Target, a DUF2185 domain-containing protein from Bacteria (possibly one domain of a longer protein): MLNQIQIAGLPKPMDSWPFDQSPDCAVITLRQILDGTAAILEVSHDSDDHGWQFMTPGDPKEEDLVLICFSHLIELDSSLLELAQLEPGWIATRVSPGKPWRCEPNPDEAR

Starting binder, a 67-residue minibinder: PPEYSQEEMTLNKLRKFFKRAIEKTGVSKEEIIKILEELIEEAKKSSEPNAKYQISALKRLIEELKQ

Here is the predicted structure of the unmutated complex.
């Protein structure tokens, strides 16, 4: 079968979760993001509890908030894997899906 | 850093979000409680593996707001 199976050069199965919070932990996002009518354009990684929030810019209403498992949100938008190294206390923003993230310290934490 | 339970992390996220909402819009505690009650009903119907932790955190925040 058998021993000429591609050992070297095969991409490793990257089954490791790259974020600093459990795949089962709750993250905050918006109903319109889950419905697909808005894109994830802001991601914040909190310094106090290392929590993650996935938002769109603008003035979402309080009733737009939803909670979801981190892993399920990543399944929805796997481009978020690019942010696994986003430091606690930082925010990442992008103009639109497929554009580069801009990362900076979150001004909401510097008060 | 100290390990937080999933319930405690969820509760902290909710506190921070709604604290900001009150400061920014002046939304009332009663309006927030209605939102949290709706989230509880949604979590009861969901198949999310963390639904029980979501529900427990939501109920705790409601009790904090009522105090």
């Amino acid at each position: 079968m058998l021993n000429q199976i591609q050992i070297a050069g095969l991409p490793k199965p990257m089954d490791s979760w790259p974020f600093d919070q459990s795949p089962d932990c709750a993250v905050i996002t918006l109903r319109q993001i889950l419905d697909g009518t808005a894109a994830i354009l802001e991601v914040s990684h909190d310094s106090d509890d290392h929590g993650w929030q996935f938002m769109t810019p603008g003035d979402p209403k309080e009733e737009d908030l939803v909670l979801i498992c981190f892993s399920h949100l990543i399944e929805l938008d796997s481009s978020l894997l690019e942010l696994a190294q986003l430091e606690p206390g930082w925010i990442a923003t992008r103009v639109s899906p497929g554009k580069p993230w801009r990362c900076e310290p979150n001004p909401d934490e510097a008060r | 850093p100290p390990e937080y339970s999933q319930e405690e992390m969820t509760l902290n996220k909710l506190r921070k979000f709604f604290k900001r909402a009150i400061e920014k819009t002046g939304v009332s505690k009663e309006e927030i409680i209605k939102i949290l009650e709706e989230l509880i009903e949604e979590a009861k119907k969901s198949s999310e593996p963390n639904a029980k932790y979501q529900i427990s955190a939501l109920k705790r925040l409601i009790e904090e707001l009522k105090q």

The binder approached the target with helix 1, supported by helix 2, the loop after it and the start of helix 3. The target's site had a greasy strip on its strands, chiefly A26, L65, L67 and C69, ringed by acids: D46, D48 and D49 on one side, D59, E62 and E63 on another, and D24 near the binder's second loop. R31 and H72 were the main basic or polar exceptions.

In the starting design, T10, L14 and Q54 lay against L67, while K13 and K16 faced the acidic D46 to D49 stretch. F17, F18, A21 and I35 gathered around E62. E48, P49 and N50 formed a loop contact with D24, C69 and H72. All structures and binding outcomes here are computed estimates, and only experiments could confirm them.

## Trial 1: N50S and Q54L

Two changes were made to the binder, N50S in the loop before helix 3 and Q54L in helix 3, and the predicted outcome for binding was a large decline. The incumbent, still the starting design, stayed.

N50's side chain had hydrogen bonded to the backbone of D24 and rested on C69; Q54 had lain against L67. The model gave no trustworthy interface for the pair. Serine is shorter than asparagine, so the D24 contact may have been out of reach, but the two swaps can't be separated.

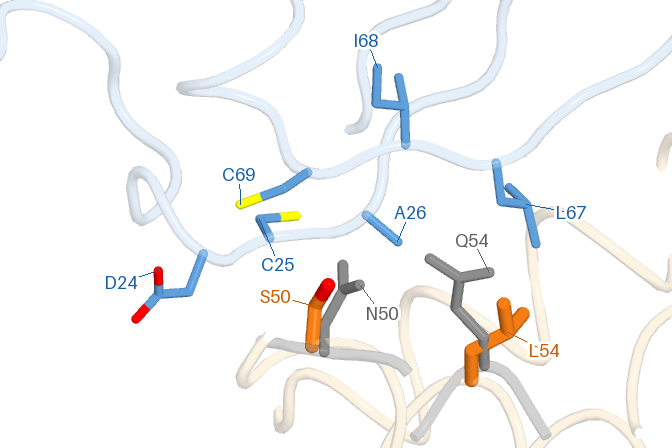
Close-up of N50S and Q54L, with the old side chains in gray, the new ones in orange and target residues including D24, C69 and L67 in blue. In every panel, a dashed line is a polar contact in that particular model; a bond that most other predictions lack is treated as absent in the text.

## Trial 2: L39E and N50Q

The entry for L39E, in helix 2, together with N50Q listed a strongly unfavorable predicted effect on binding. The incumbent was kept.

L39 had only grazed R31, L65 and V66, whereas N50 held the D24 backbone and touched C69. Again no reliable interface was predicted. A charge replacing a greasy residue near L65 and V66 is a plausible problem, as is the longer side chain at 50, but the trial doesn't say which mattered.

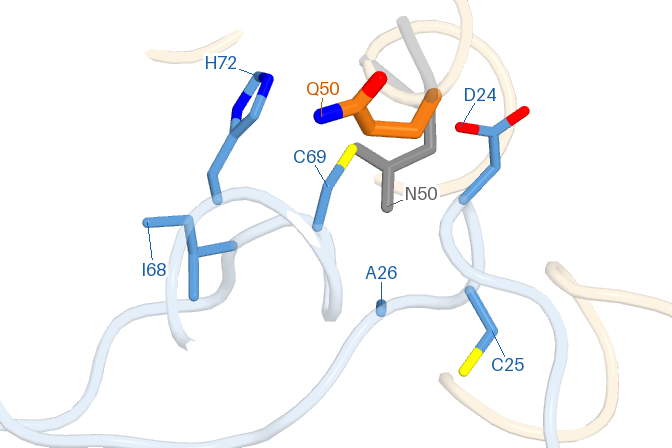
Close-up of N50Q, laid onto the earlier design's pose, beside D24, C69 and H72.

## Trial 3: L14I and E23I

Predicted binding to the target after L14I and E23I, both in helix 1, was reduced, and plainly so. The incumbent remained in place.

I14 still lay against L67, as L14 had. E23 had made only slight contact with R111, and I23 had no steady partner on the target. T10, though unchanged, lost its contact with L67. Isoleucine is as greasy as leucine but differently shaped, which may have loosened the fit around L67; the paired swap leaves that open.

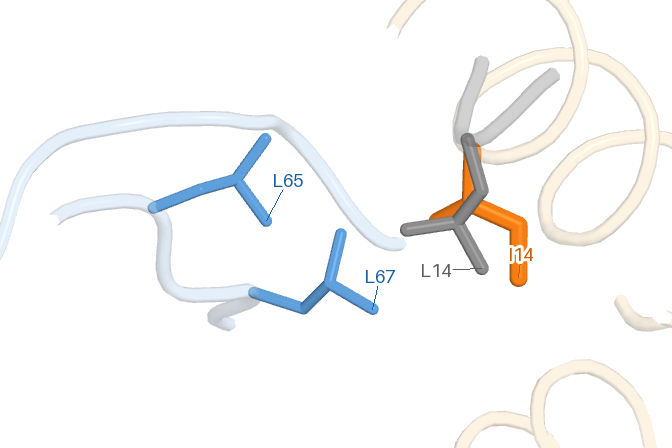
Close-up of L14I beside L65 and L67.

## Trial 4: I35H and E42A

The predicted effect on affinity of I35H and E42A, both in helix 2, was detrimental. The starting design was still the one to beat.

H35 kept I35's contacts with E62 and E63 and added hydrogen bonds to the backbone of E62 and L65. A42, however, reached nothing, where E42 had formed a salt bridge with R31. Elsewhere, A21 came away from E62, T10 from A26, and K16 lost its link to D49, while M9 gained contact with D49 and L14 with L65. The new bonds evidently didn't make up for the whole, though the cause can't be assigned to either swap.

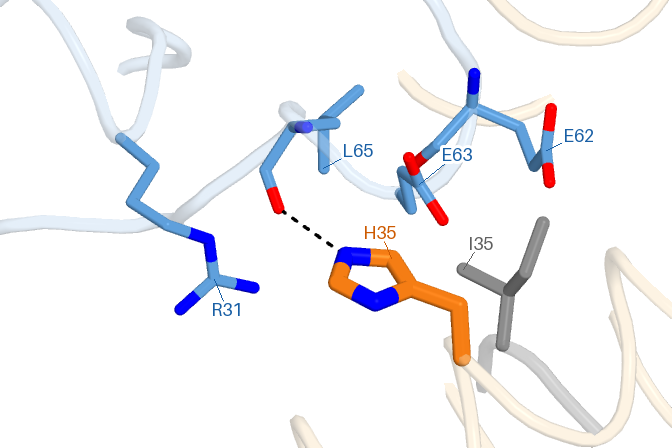
Close-up of I35H beside E62, E63, L65 and R31.

## Trial 5: P49K

Put simply, P49K, in the loop before helix 3, was predicted to make this binder stick to the target about as well as before. The swap wasn't carried forward.

P49 had rested on C69. K49 made only light contact with C69 and D24. Lysine's positive charge might have been expected to favor D24, but no salt bridge was modelled, which fits the flat result.

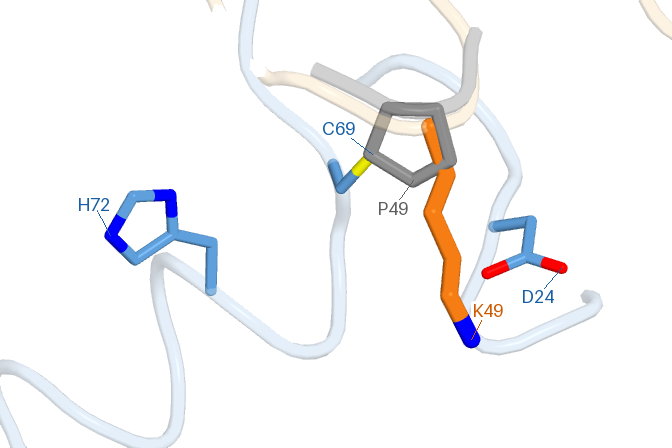
Close-up of P49K beside D24, C69 and H72.

## Trial 6: A21S and E48K

As a result of A21S in helix 1 and E48K in the loop, much affinity toward the target was predicted to be lost. The incumbent held its place.

S21 still touched E62, much as A21 had. The bigger change was at 48: E48 had hydrogen bonded to H72 and to the backbone of C69, and K48 merely brushed both residues. P49 also lost C69, and K13 lost G51, while F17 gained P60 and F18 gained L65. Losing the acid's hydrogen bonds probably hurt, although the swaps came together.

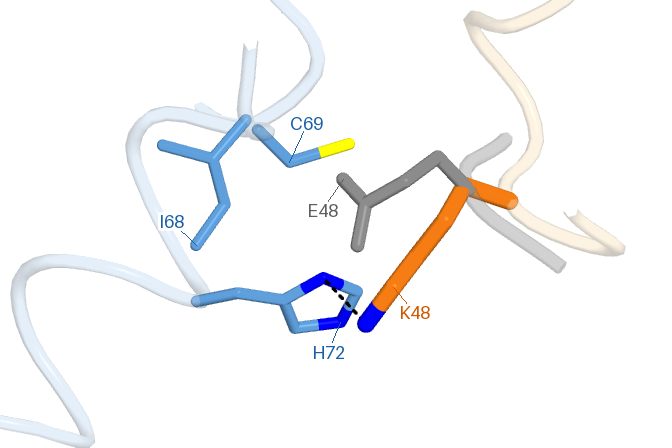
Close-up of E48K beside I68, C69 and H72.

## Trial 7: A21Q

A single change was made to the binder, A21Q in helix 1, and the predicted outcome for binding was a clear improvement. A21Q became part of the new incumbent.

A21 had offered only a small greasy contact with E62. Q21 kept that contact and added side-chain hydrogen bonds to E62 and to the backbone of P60. F17 and F18 lost their contacts with E62 in exchange. The likely reason for the gain is that a longer, polar side chain could bond with this polar edge where alanine could not.

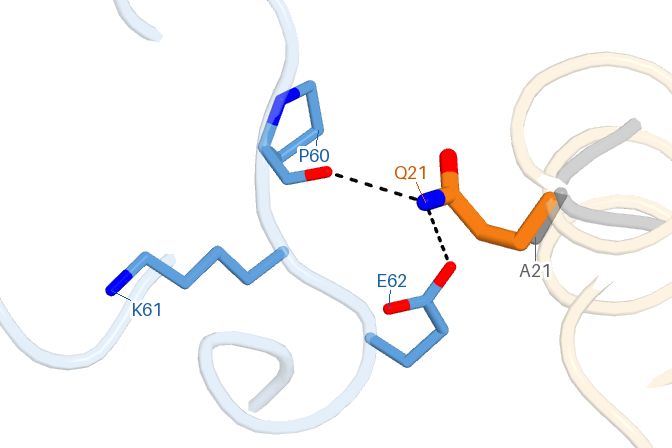
Close-up of A21Q beside P60, K61 and E62.

## Trial 8: Q6K

The entry for Q6K, near the start of helix 1, listed a predicted effect on binding of essentially null. The incumbent, now carrying A21Q, was unchanged.

Q6 had touched C25. K6 turned to D24 instead and formed a salt bridge with it, as opposite charges can. P2, meanwhile, lost its contacts with D49 and H50, which may have offset the new link.

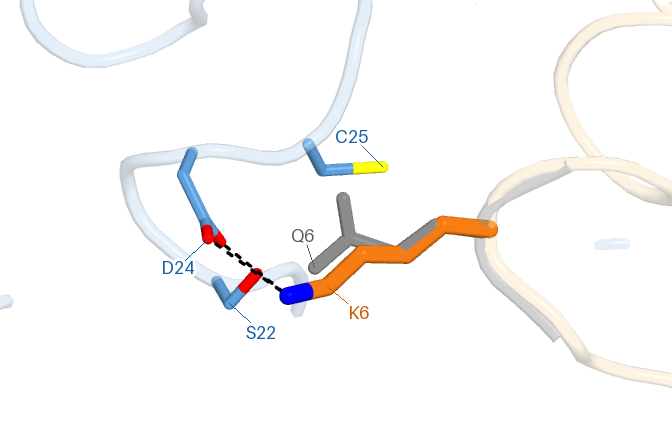
Close-up of Q6K beside S22, D24 and C25.

## Trial 9: P49K

Predicted binding to the target after P49K, now tested alongside A21Q, was essentially unchanged. The incumbent stayed as it was.

The contacts told the same story as on the starting design: P49's contact with C69 gave way to a light touch on C69 and D24. The loop seemed able to do without proline here, and lysine's charge gained nothing visible from D24.

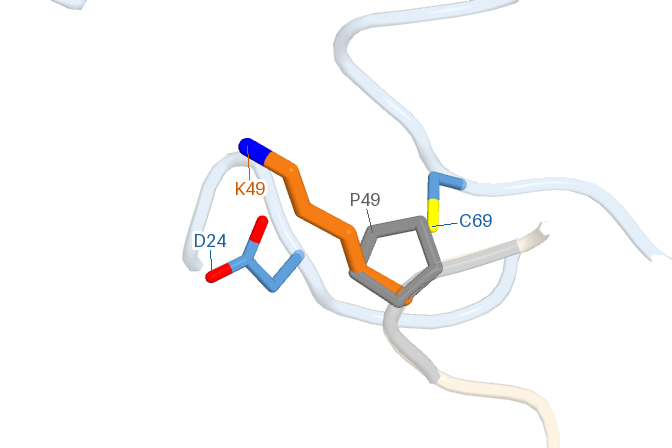
Close-up of P49K beside D24 and C69.

## Trial 10: L14E

The predicted effect on affinity of L14E, in the middle of helix 1, was severely detrimental. The swap was dropped.

L14 had sat against L67, in the greasy strip. With E14 the model no longer produced an interface it could stand behind. A negative charge is poorly suited to a greasy surface, and acids lie nearby as well, so this was probably the wrong chemistry for the spot.

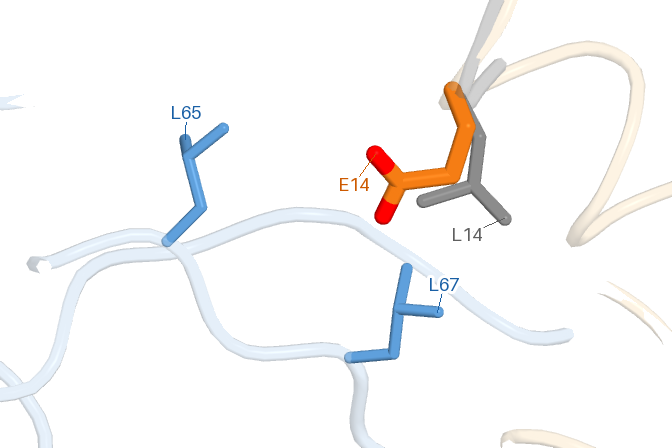
Close-up of L14E beside L65 and L67.

## Trial 11: L39W

Put simply, L39W, in helix 2, was predicted to make this binder stick to the target far less tightly. The incumbent was retained.

L39 made only slight contact with R31, L65 and V66, and no dependable interface was predicted for W39. Tryptophan is greasy but much larger, so lack of room is a possible reason. The light contacts of the old residue don't by themselves explain so large a loss.

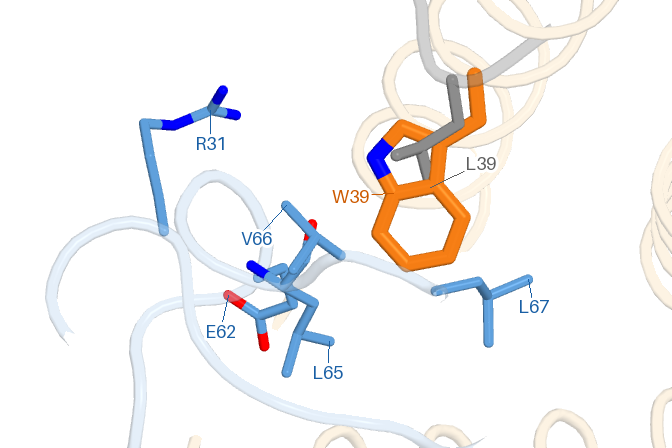
Close-up of L39W beside R31, E62, L65, V66 and L67.

## Trial 12: V27Y and N50I

As a result of V27Y, in the loop after helix 1, and N50I, in the loop before helix 3, affinity toward the target was predicted to drop sharply. Neither swap was kept.

V27 had rested on E62, and N50 had bonded to the backbone of D24 while touching C69. The variant had no convincing interface. Isoleucine cannot hydrogen bond through its side chain, so the D24 link could not have survived, but the tyrosine may have contributed too.

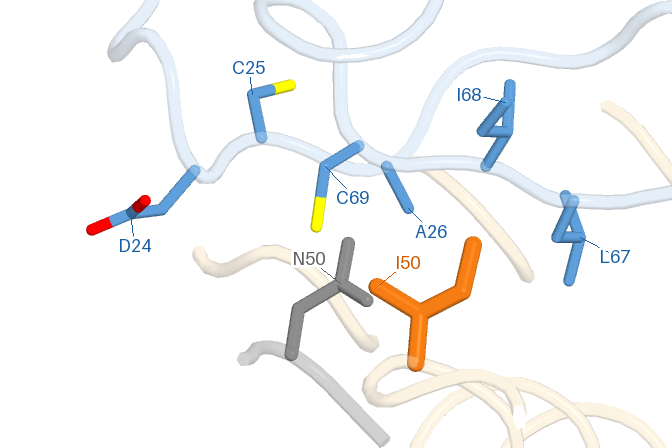
Close-up of N50I beside D24, C25, A26 and C69.

## Trial 13: K13Q and E31R

Two changes were made to the binder, K13Q in helix 1 and E31R in helix 2, and the predicted outcome for binding was a large improvement. Both joined A21Q in the new incumbent.

K13 had hydrogen bonded to the backbone of A26 and lain against I28 and G51. Q13 kept I28 and G51, gave up A26, and hydrogen bonded to D46, D49 and Q53. E31 had sat near E63, with like charges facing each other; R31 of the binder formed a salt bridge there. Q6 gained S22 and M9 gained D49 and G51, while T25 lost E62. Removing the charge clash probably helped, but the two swaps share the credit.

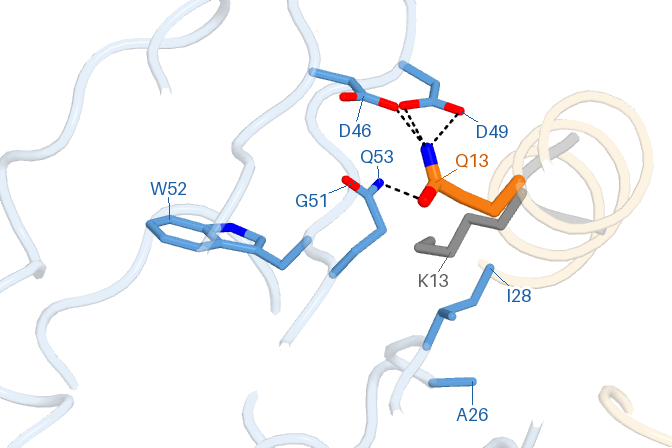
Close-up of K13Q beside I28, D46, D49, G51 and Q53.

## Trial 14: Y4I and E48D

The entry for Y4I, in the first loop, with E48D, in the loop before helix 3, listed a predicted effect on binding close to null. The incumbent, now with K13Q, A21Q and E31R, stood.

Y4 had touched D48 and D49; I4 touched only D49. D48 of the binder kept the hydrogen bond to H72 and rested on C69, but lost the bond to C69's backbone. Aspartate is shorter than glutamate yet carries the same charge, which may be why the H72 link persisted.

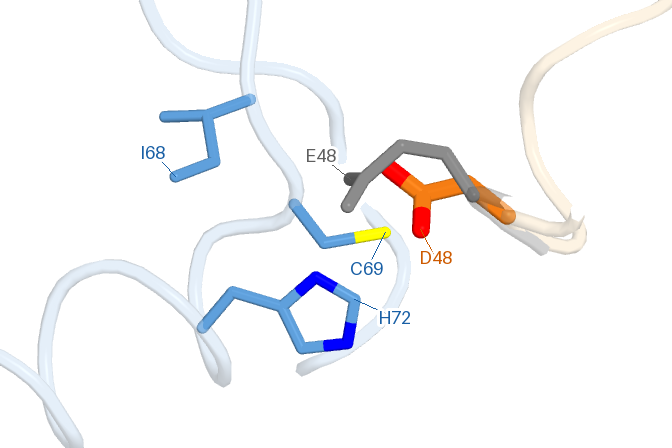
Close-up of E48D beside I68, C69 and H72.

## Trial 15: Q6K

Predicted binding to the target after Q6K, tried on the new incumbent, was about the same. It wasn't carried forward.

Q6 had been hydrogen bonded to S22. K6 gave that up for a salt bridge with D24 and contact with C25. R20 lost its salt bridge with D108 at the same time, so one charge pair appeared as another went, a plausible reason for the even result.

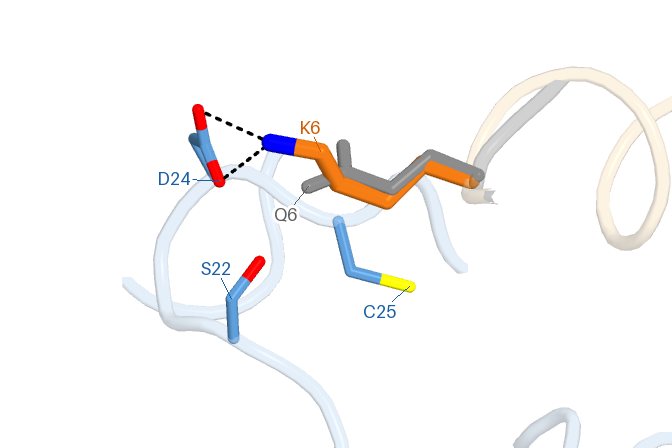
Close-up of Q6K beside S22, D24 and C25.

## Trial 16: Q6P

The predicted effect on affinity of Q6P was negligible. The incumbent was left alone.

P6 could not replace the side-chain hydrogen bond to S22 and rested on C25 instead. T10 regained A26, including a hydrogen bond to its backbone, and M9 returned to Q21, while R20 lost D108. Gains and losses probably balanced.

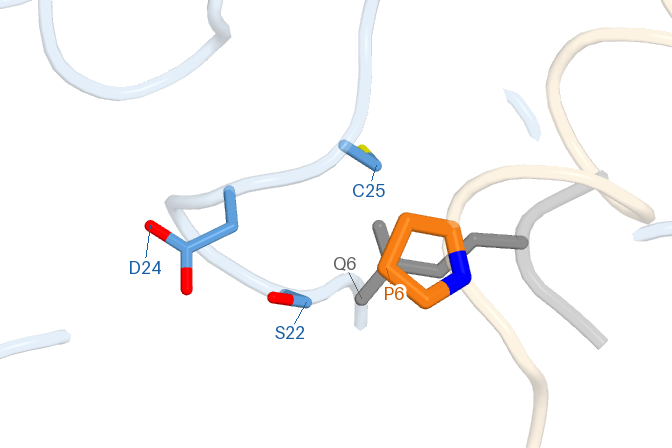
Close-up of Q6P beside S22, D24 and C25.

## Trial 17: Q6N

Put simply, Q6N was predicted to make this binder stick to the target just about as before. The incumbent kept its Q6.

N6, one carbon shorter than glutamine, lost S22 and settled against C25. R20's salt bridge with D108 was also missing. Since neither loss moved the prediction much, these contacts probably counted for little.

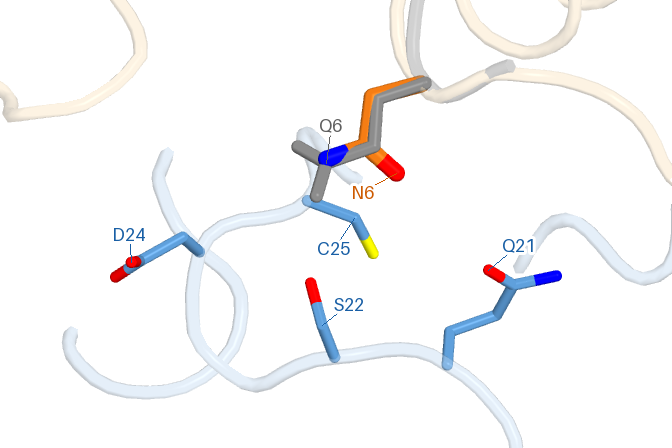
Close-up of Q6N beside Q21, S22, D24 and C25.

## Trial 18: E42Y

As a result of E42Y, in helix 2, affinity toward the target was predicted to be neither gained nor lost to any real degree. The swap was not adopted.

E42 had formed a salt bridge with R31 of the target. Y42, which has no charge, found no steady partner, and R20 again lost D108. The R31 link therefore seemed to add little to the prediction.

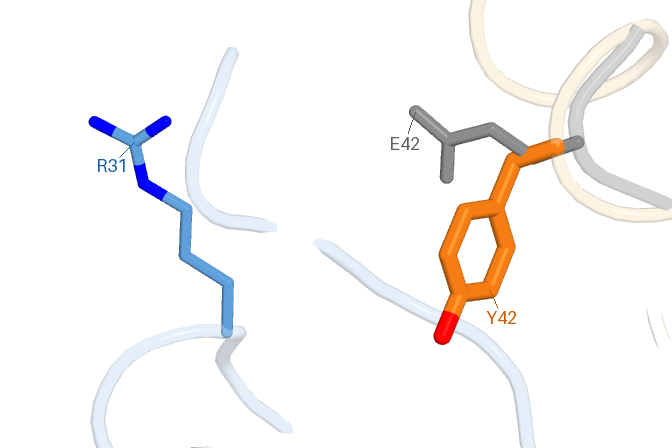
Close-up of E42Y beside the target's R31.

## The best design

The overall best was the incumbent from trial 13, which carried K13Q, A21Q and E31R and was predicted to bind far better than the starting design: PPEYSQEEMTLNQLRKFFKRQIEKTGVSKERIIKILEELIEEAKKSSEPNAKYQISALKRLIEELKQ

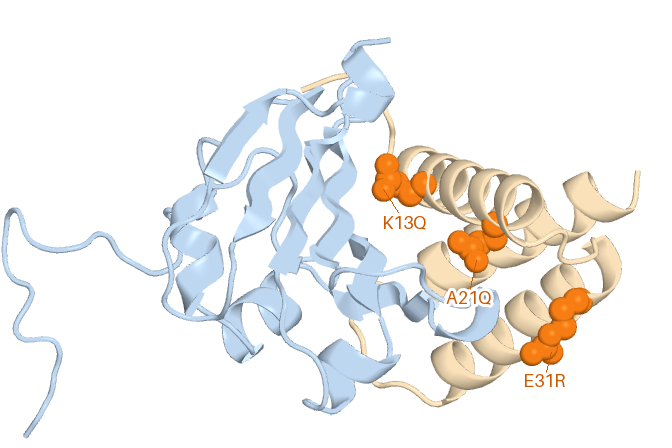
The whole final complex, with the target in pale blue, the binder in pale orange and the side chains that differ from the start as orange spheres.

## What this target wants from a binder

The predictions favor a greasy residue at 14, against L65 and L67. Glutamate there was ruinous on its own, and isoleucine did worse alongside E23I, so leucine is the safest choice. Position 39 also favors leucine: tryptophan alone was strongly disfavored, as was glutamate in a pair, though the contacts explain little of this.

Around the acidic rim, the predictions favor side chains that can bond with acids rather than repel them. Glutamine at 21, the one gain isolated to a single swap, reached E62 and P60. Glutamine at 13, near D46 and D49, and arginine at 31, facing E63, came as a pair, so their shares are unknown. An acid at 31 is best avoided.

In the loop before helix 3, N50 is worth keeping for its link to D24. Serine, glutamine and isoleucine all accompanied large losses, though always with a second swap. An acid at 48 suits H72: aspartate held level alongside Y4I, while lysine came with a large loss alongside A21S.

Other positions look forgiving. At 6, lysine, proline and asparagine all left the prediction level, as did lysine at 49. Tyrosine at 42 did too, although alanine there came with a decline alongside I35H. A new salt bridge at such places, like K6 with D24, is not expected to bring a gain by itself.